Side Chains at the Interface of a Minibinder and a DP-EP Family Protein

The target is a DP-EP family protein from Shewanella, or possibly one domain of it, with this sequence: MSQFQATRDPLINLSIQINDGQAVFRYSKDGEPCHGNVEVYKAEAIRYQLIDTPDLVQFVGVGFLNPFNGNINSVLIEEGGRVVTINDLHKTAGIIKFQLILKYADHSVWLISPDPQIIDRED

Its site is a largely hydrophobic surface of strands and adjoining loops. We begin with this 66-residue minibinder: DVLERYLKIFQLNKVTEKQKKRIREILKEYKKLEPWIVFMLEAPEGKVLVYLYSQKTGRLIVITVD

Here is the predicted structure of the unmutated complex.
């Protein structure tokens, strides 16, 4: 991905390494390590993109902690499963806890991200 | 309706009324026990997988809905 991205939607890069049957999730934004959380100050499309991750690993979706505040409009799987987009309507301030859900070639094995959250803040 | 909101968010377009009734029962049962991360997807042969993950215990439950 080029650093000259024209959109202002948040983009988090996600690297998943599988070592001895254990998945390690590493997030980065603008080339800097981060925790994968996103602060949202307006309606935005929040994107997670796989980098440095085995080719057969694909996003399946996003699980949300129930109940959630209704800010999320949709979840889209894009780029052949290598990008997931979460559309946040920013209707109210609050925290949305969620997990990214992925698979690789064997559908019986699910990779689940730890603890990211979306923080909708007042402008 | 909570289920209809999940169906929209997860883009589940082929869920039958029988499956909706079963999924509502599942969500009621597990919601009473503790807060769960909820996800759903369409599976082969017209089935629906309901994924429930407890952040408290790390327990994952996957229920297949015919």
């Amino acid at each position: 991905m080029s650093q000259f991205q024209a959109t202002r939607d948040p983009l988090i890069n996600l690297s998943i390494q599988i070592n001895d049957g254990q998945a390690v999730f590493r997030y980065s934004k603008d080339g800097e390590p981060c925790h994968g959380n996103v602060e949202v100050y307006k309606a935005e499309a929040i994107r997670y993109q796989l980098i440095d991750t085995p080719d057969l690993v694909q996003f399946v979706g996003v699980g949300f902690l129930n109940p959630f505040n209704g800010n999320i409009n949709s979840v889209l799987i894009e780029e052949g499963g290598r990008v997931v987009t979460i559309n946040d309507l920013h209707k109210t301030a609050g925290i949305i806890k969620f997990q990214l859900i992925l698979k690789y070639a064997d559908h019986s094995v699910w990779l689940i991200s730890p603890d990211p959250q979306i923080i909708d803040r007042e402008d | 309706d909570v289920l209809e909101r999940y169906l929209k968010i997860f883009q589940l377009n082929k869920v039958t009324e029988k499956q909706k009734k079963r999924i509502r029962e599942i969500l009621k049962e597990y919601k009473k026990l503790e807060p769960w991360i909820v996800f759903m997807l369409e599976a082969p042969e017209g089935k629906v997988l309901v994924y429930l993950y407890s952040q408290k215990t790390g327990r994952l439950i996957v229920i297949t809905v015919d």

On the target, the site includes V60, V62, F64 and V75 in strands, L65, P67, F68 and I72 in loops, and further strand residues such as K97, F98, Q99, I101, W110 and I112. The binder meets them with its first helix and three strands, and every substitution is made in the binder. All structures here are predictions, and every outcome is inferred from them, with nothing measured.

1. What happens if we make R5→E, Y6→N, F10→Y and I37→L together? The variant is predicted to bind more weakly than the start. In the starting helix, R5 and Y6 lie against target F68 and F10 against target F64, while the binder's I37 nestles among target G63, F64, L65 and F98. The variant cannot be placed reliably, so we cannot see which contacts suffer or single out a substitution.

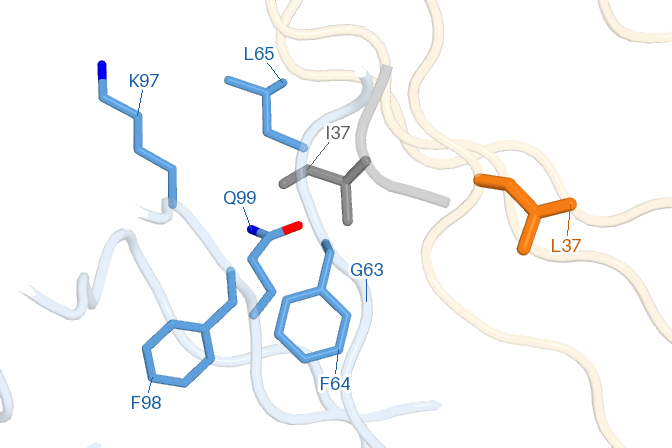
I37→L is laid onto the earlier pose near target F64, L65 and F98, with the old side chain gray, the new one orange and target residues blue. These views use one predicted model apiece and draw its polar contacts as dashes; the text goes by what most predictions agree on, which may be fewer bonds.

2. How about I9→Y, I37→Q, L49→M and Y51→I? Predicted binding is weaker, with no dependable arrangement, and the start remains the running best. Binder L49 and Y51 have no steady partners there, but I9 touches target F68 and I72. Enlarging I9 or making I37 polar could spoil a hydrophobic fit, though this variant cannot separate the possibilities.

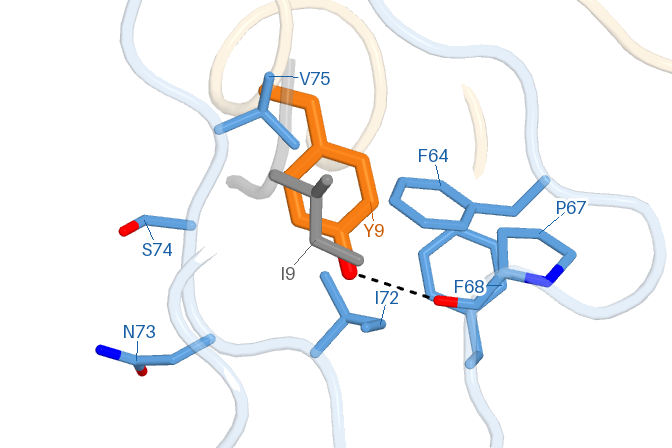
I9→Y is shown with target F64, P67, F68, I72 and V75.

3. What does F39→A do on its own? This variant is predicted to bind much more tightly and becomes the running best. The phenylalanine, in the first strand, rests on target V60, G61, V62 and I101, whereas alanine only grazes that area. Binder Q55 loses its hydrogen bond to target D115, but the helix gains: V2 reaches target F68, and Y6 and I9 reach target P67. The ring may have kept the rest of the binder from settling, so a side chain can make contacts and still be a burden.

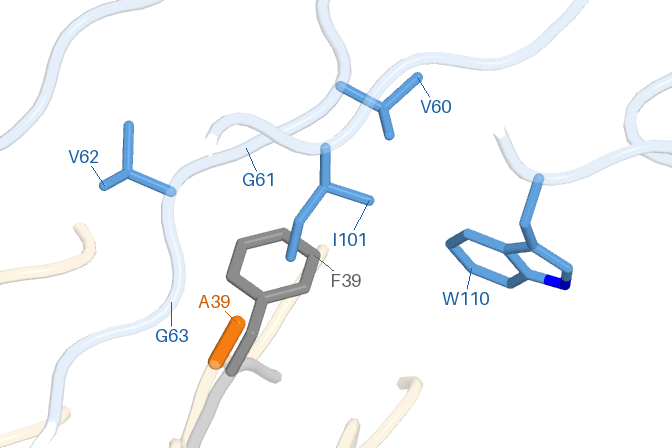
F39→A is shown beside target V60, G61, V62 and I101.

4. With A39 carried forward, what follows from K8→L, I9→F, Q11→H and P35→I? The variant is expected to bind much more weakly and has no trustworthy pose. In the running best, K8 and P35 hardly meet the target, Q11 lies on target S74 and L76, and I9 fits among target F64, P67, F68 and I72. A ring might crowd that pocket, but the other substitutions could also contribute.

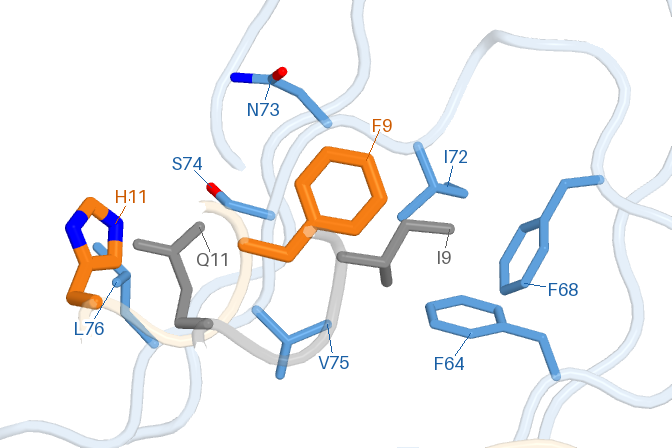
I9→F and Q11→H appear with target F64, F68, I72, S74 and L76.

5. Where do R5→L, I9→E, L41→A and L49→V take us? They lead to much weaker predicted binding, with the binder's position unresolved. Beforehand, binder R5 hydrogen-bonds to the backbone of target F68, and binder L41 and L49 touch target W110. Leucine cannot make that side-chain bond, the strand residues shrink, and glutamate brings charge to a nonpolar pocket. Any of these could matter.

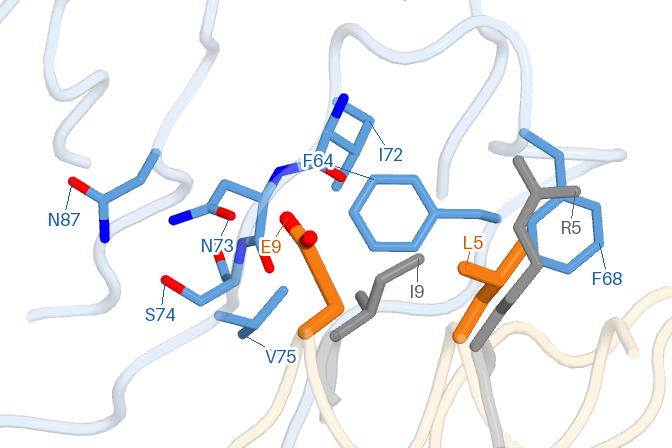
I9→E and R5→L are laid onto the earlier pose near target F64, F68 and I72.

6. What should we expect from Y6→F, I9→T, W36→Y and Y51→N? This combination is predicted to bind much more weakly, and no convincing complex emerges. In the running best, W36 only brushes the target, while Y51 hydrogen-bonds to target Q99 and leans on I101 and I112. Smaller polar residues at binder positions 9 and 51 plausibly sacrifice hydrophobic contact, although neither is isolated here.

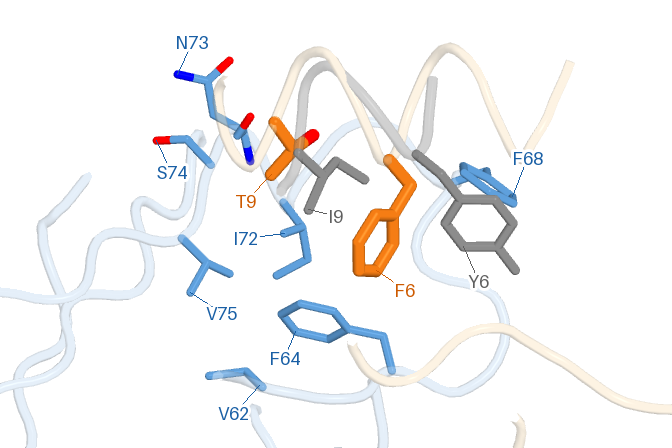
I9→T and Y6→F are overlaid on the earlier pose beside target F64, F68 and I72.

7. What if the second strand receives Y51→L and Y53→V? The pair is predicted to bind more tightly, and both substitutions are carried forward. Binder L51 gives up the tyrosine's hydrogen bond to target Q99 and sits against target I101 and W110. Binder V53 scarcely reaches target Q99, on which Y53 rested. Elsewhere, binder I37 gains target F98 and binder Q55 hydrogen-bonds to target K97, though binder I9 loses target F68. Compact nonpolar residues may seat the sheet better, but the credit belongs to the pair.

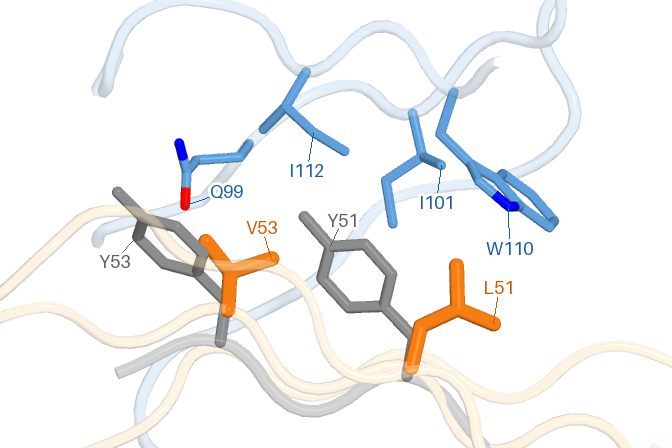
Y51→L and Y53→V are shown with target Q99, I101, W110 and I112.

8. How does this design respond to V2→E, I9→A, P35→E and I37→R? Modelled binding becomes much weaker, and the variant finds no reliable placement. In the running best, V2 touches target F68, P35 skims target L65, and I9 and I37 are well surrounded. Shrinking one isoleucine and charging the other are reasonable suspects, though the glutamates cannot be cleared.

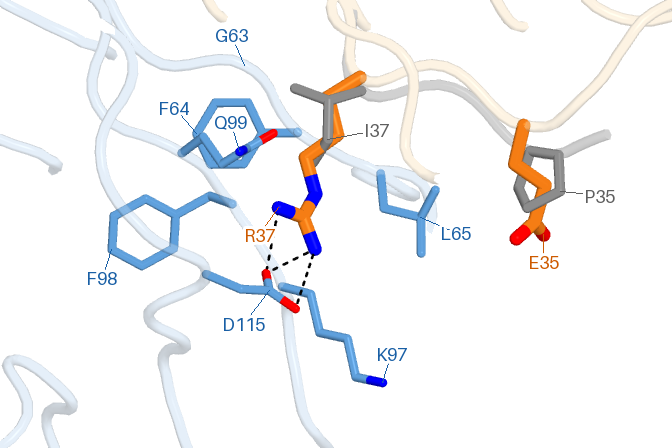
I37→R and P35→E appear near target F64, L65, K97, F98 and D115.

9. And what does I37→R do alone? It is predicted to bind much more weakly. Arginine keeps most of the isoleucine's neighbours and even forms a salt bridge with target D115. The binder also gains contact with target F68 and I112, but its I9 leaves target F64, its L41 leaves target W110, and its Q55 loses the bond to target K97. The salt bridge apparently cannot repay the cost of fitting a long, charged residue into a mostly hydrophobic spot.

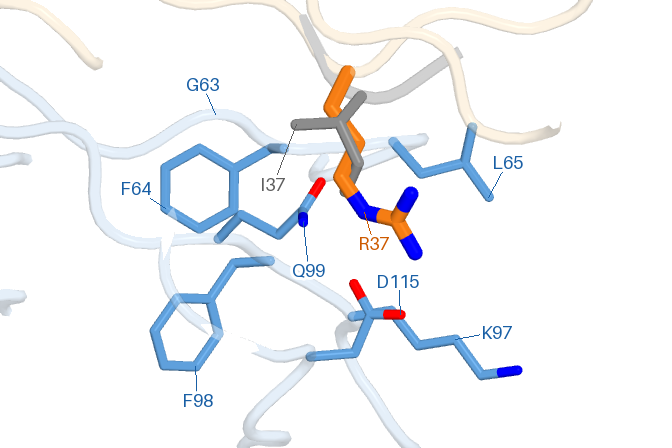
I37→R is shown among target F64, L65, F98, Q99 and D115.

10. What about I9→K by itself? Much weaker binding is predicted, with no credible pose. Binder I9 tucks against target F64, P67 and I72 while its backbone hydrogen-bonds to that of target V75. Lysine has the same backbone, so the likely problem is burying its charge. This fits the earlier losses involving position 9, without proving their cause.

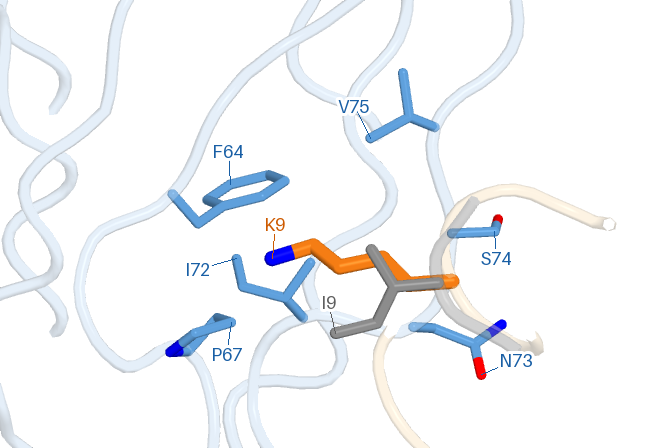
I9→K is laid onto the earlier pose beside target F64, P67, I72 and V75.

11. What comes of V38→M with L41→Q in the first strand? The variant is computed to bind much more weakly. Binder M38 retains the backbone hydrogen bond to target F64, but Q41 only skims the surface where leucine lay on target V60 and W110. Binder I9 also loses target F64, despite gains for the binder at target V75 and I112. Either poorer packing or the loss of a strand-favoring valine might be responsible.

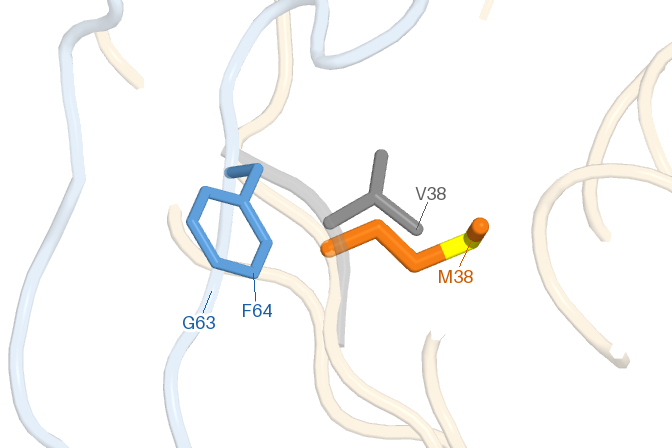
V38→M is shown next to target G63 and F64.

12. How does V38→A fare alone? It too is predicted to bind much more weakly. The backbone hydrogen bond with target F64 disappears, leaving only faint contact, and binder L41 loses target W110. How can a side chain affect a backbone bond? Branched valine favors an extended strand more than alanine does, and so may hold the backbone in position for pairing.

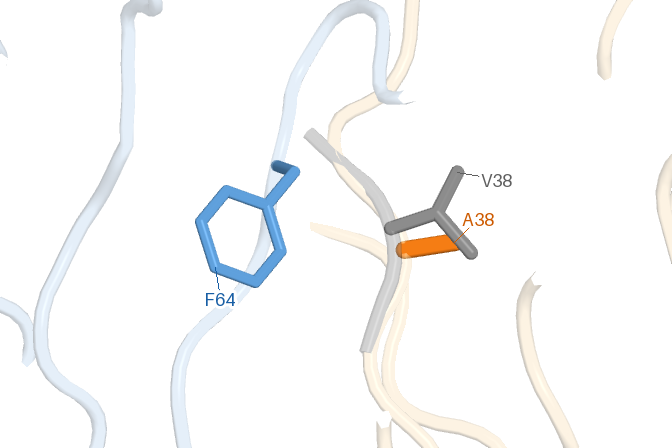
V38→A is shown with target F64.

13. What does V53→N bring to the second strand? Predicted binding is weaker. Asparagine makes a hydrogen bond with target Q99, which valine hardly reached, but binder I37 loses target F98. An amide must give up bonds to water to bond with a partner, so the gain may be too small to offset the lost packing.

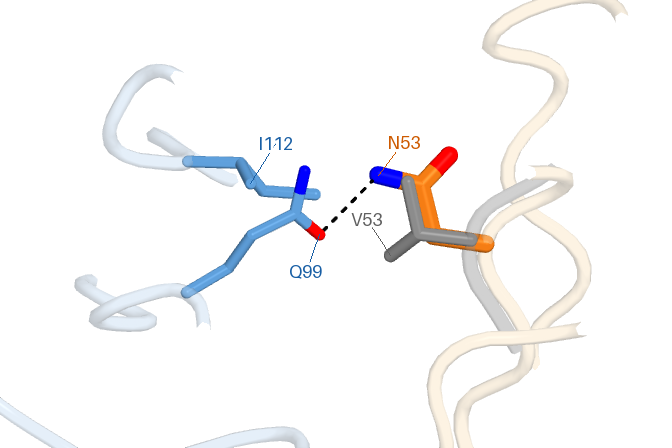
V53→N appears beside target Q99 and I112.

14. What happens with Y6→L, I37→W, A39→Y and the binder's own V62→I? The result is expected to bind much more weakly, and its placement is uncertain. In the running best, Y6 lies on target P67 and F68, and binder V62 on target W110. Large rings at binder positions 37 and 39 could crowd the first strand, in keeping with the gain from F39→A, but their effects are not isolated.

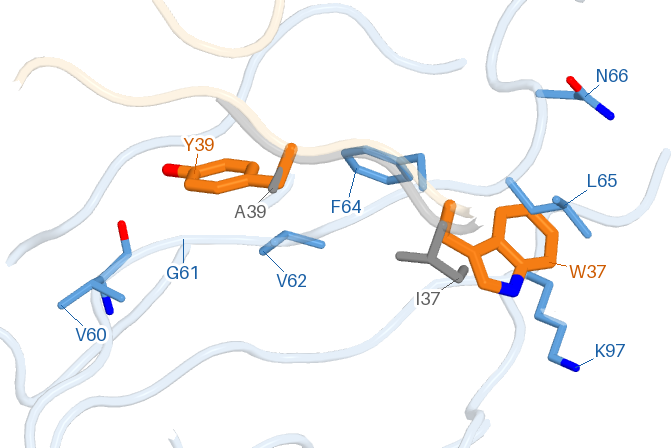
I37→W and A39→Y are overlaid on the earlier pose near target V60, V62, F64 and L65.

15. Where does P35→F paired with L41→Y leave us? With much weaker predicted binding and no well-defined complex. Binder P35 has little contact with the target but may shape its own loop, while tyrosine may be too bulky for leucine's place against target V60 and W110. Both explanations remain guesses.

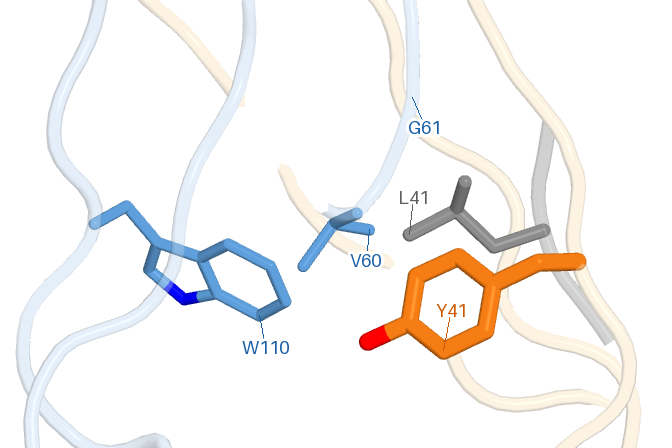
L41→Y is shown with target V60, G61 and W110.

16. What is the effect of Y6→F, which removes a hydroxyl group? The variant is predicted to bind more weakly. Phenylalanine rests on target P67 and F68 just as tyrosine does, so the contacts do not explain the difference.

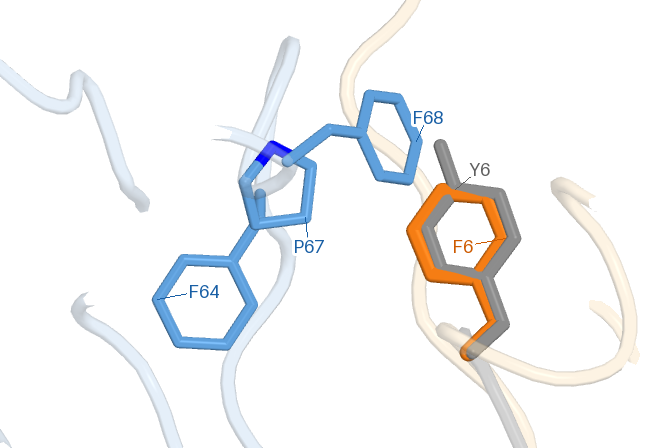
Y6→F appears with target F64, P67 and F68.

17. And how does Y6→N compare with the running best? Its modelled binding is much weaker, and the binder can no longer be positioned reliably. A short polar amide probably cannot replace the broad face that tyrosine presents to target P67 and F68, since both proline and phenylalanine pair well with aromatic rings.

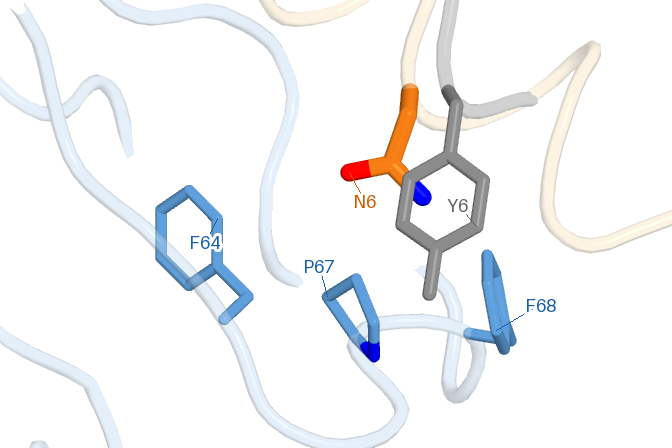
Y6→N is laid onto the earlier pose by target F64, P67 and F68.

18. What does L60→F do in the third strand? It is predicted to bind about as tightly, and the running best keeps leucine. The ring preserves contact with target W110 and extends to target I112, a reminder that added contact need not bring a benefit.

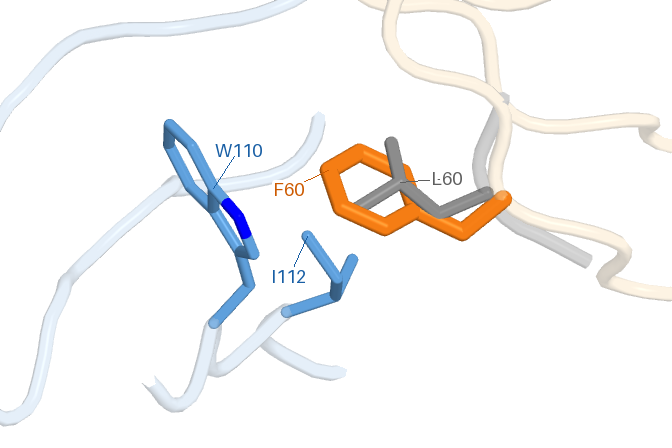
L60→F is shown beside target W110 and I112.

19. What follows from V2→E, R5→K, Y6→W and L41→T? This variant is predicted to bind more tightly and becomes the running best. Binder E2 and K5 still lie against target F68, while W6 spans target F64 as well as P67 and F68. Binder T41 only grazes target V60, and neither it nor L49 now rests on target W110. However, binder I9 regains target F68, and binder V53 and L60 reach target I112. The larger ring is an appealing explanation, but no substitution can claim the gain alone.

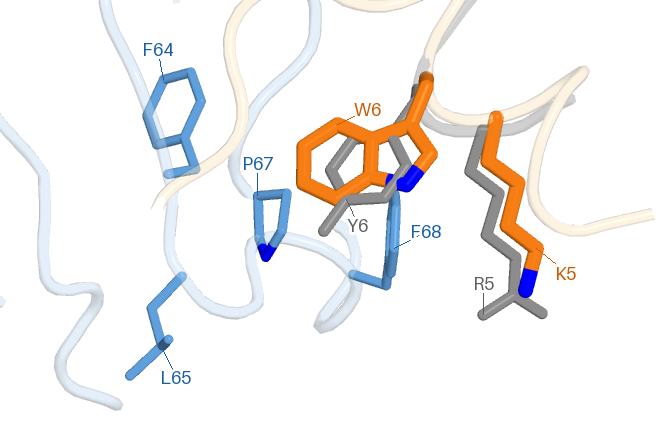
Y6→W and R5→K appear with target F64, L65, P67 and F68.

That variant is the overall best, combining V2→E, R5→K, Y6→W, F39→A, L41→T, Y51→L and Y53→V. Its interface is confidently modelled, and it is predicted to bind much more tightly than the start. Its sequence is: DELEKWLKIFQLNKVTEKQKKRIREILKEYKKLEPWIVAMTEAPEGKVLVLLVSQKTGRLIVITVD

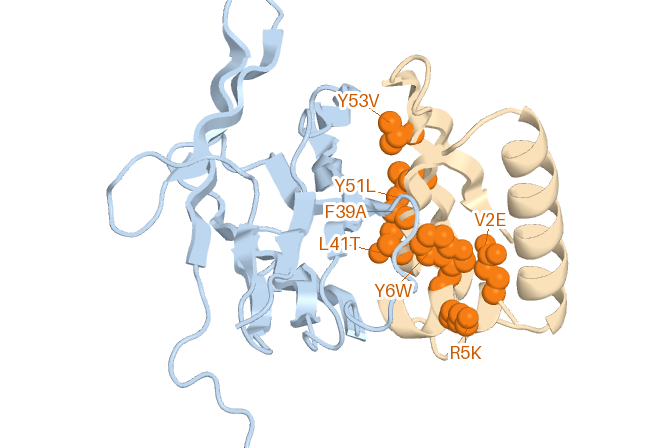
The whole final complex shows the target in pale blue and the binder in pale orange, with side chains that differ from the start as orange spheres.

So what does this target want from a binder? In the helix, the predictions favor tyrosine or tryptophan at position 6 and isoleucine at 9, together covering target F64, P67, F68 and I72. In the first strand, they favor isoleucine at 37, valine at 38 with its backbone paired to target F64, and a small alanine at 39. Position 41 is less settled, since it only changes alongside others, but both leucine and threonine appear in favored designs.

Across the remaining strands, the predictions favor nonpolar residues at binder positions 51, 53, 60 and 62 against target I101, W110 and I112, with Q55 in the intervening loop bonding to target K97. They argue against positive charge at binder positions 9 and 37, a small polar residue at 6, alanine at 38 and a ring at 39. Nor do they reward a new hydrogen bond or salt bridge that comes at the expense of the hydrophobic fit around it.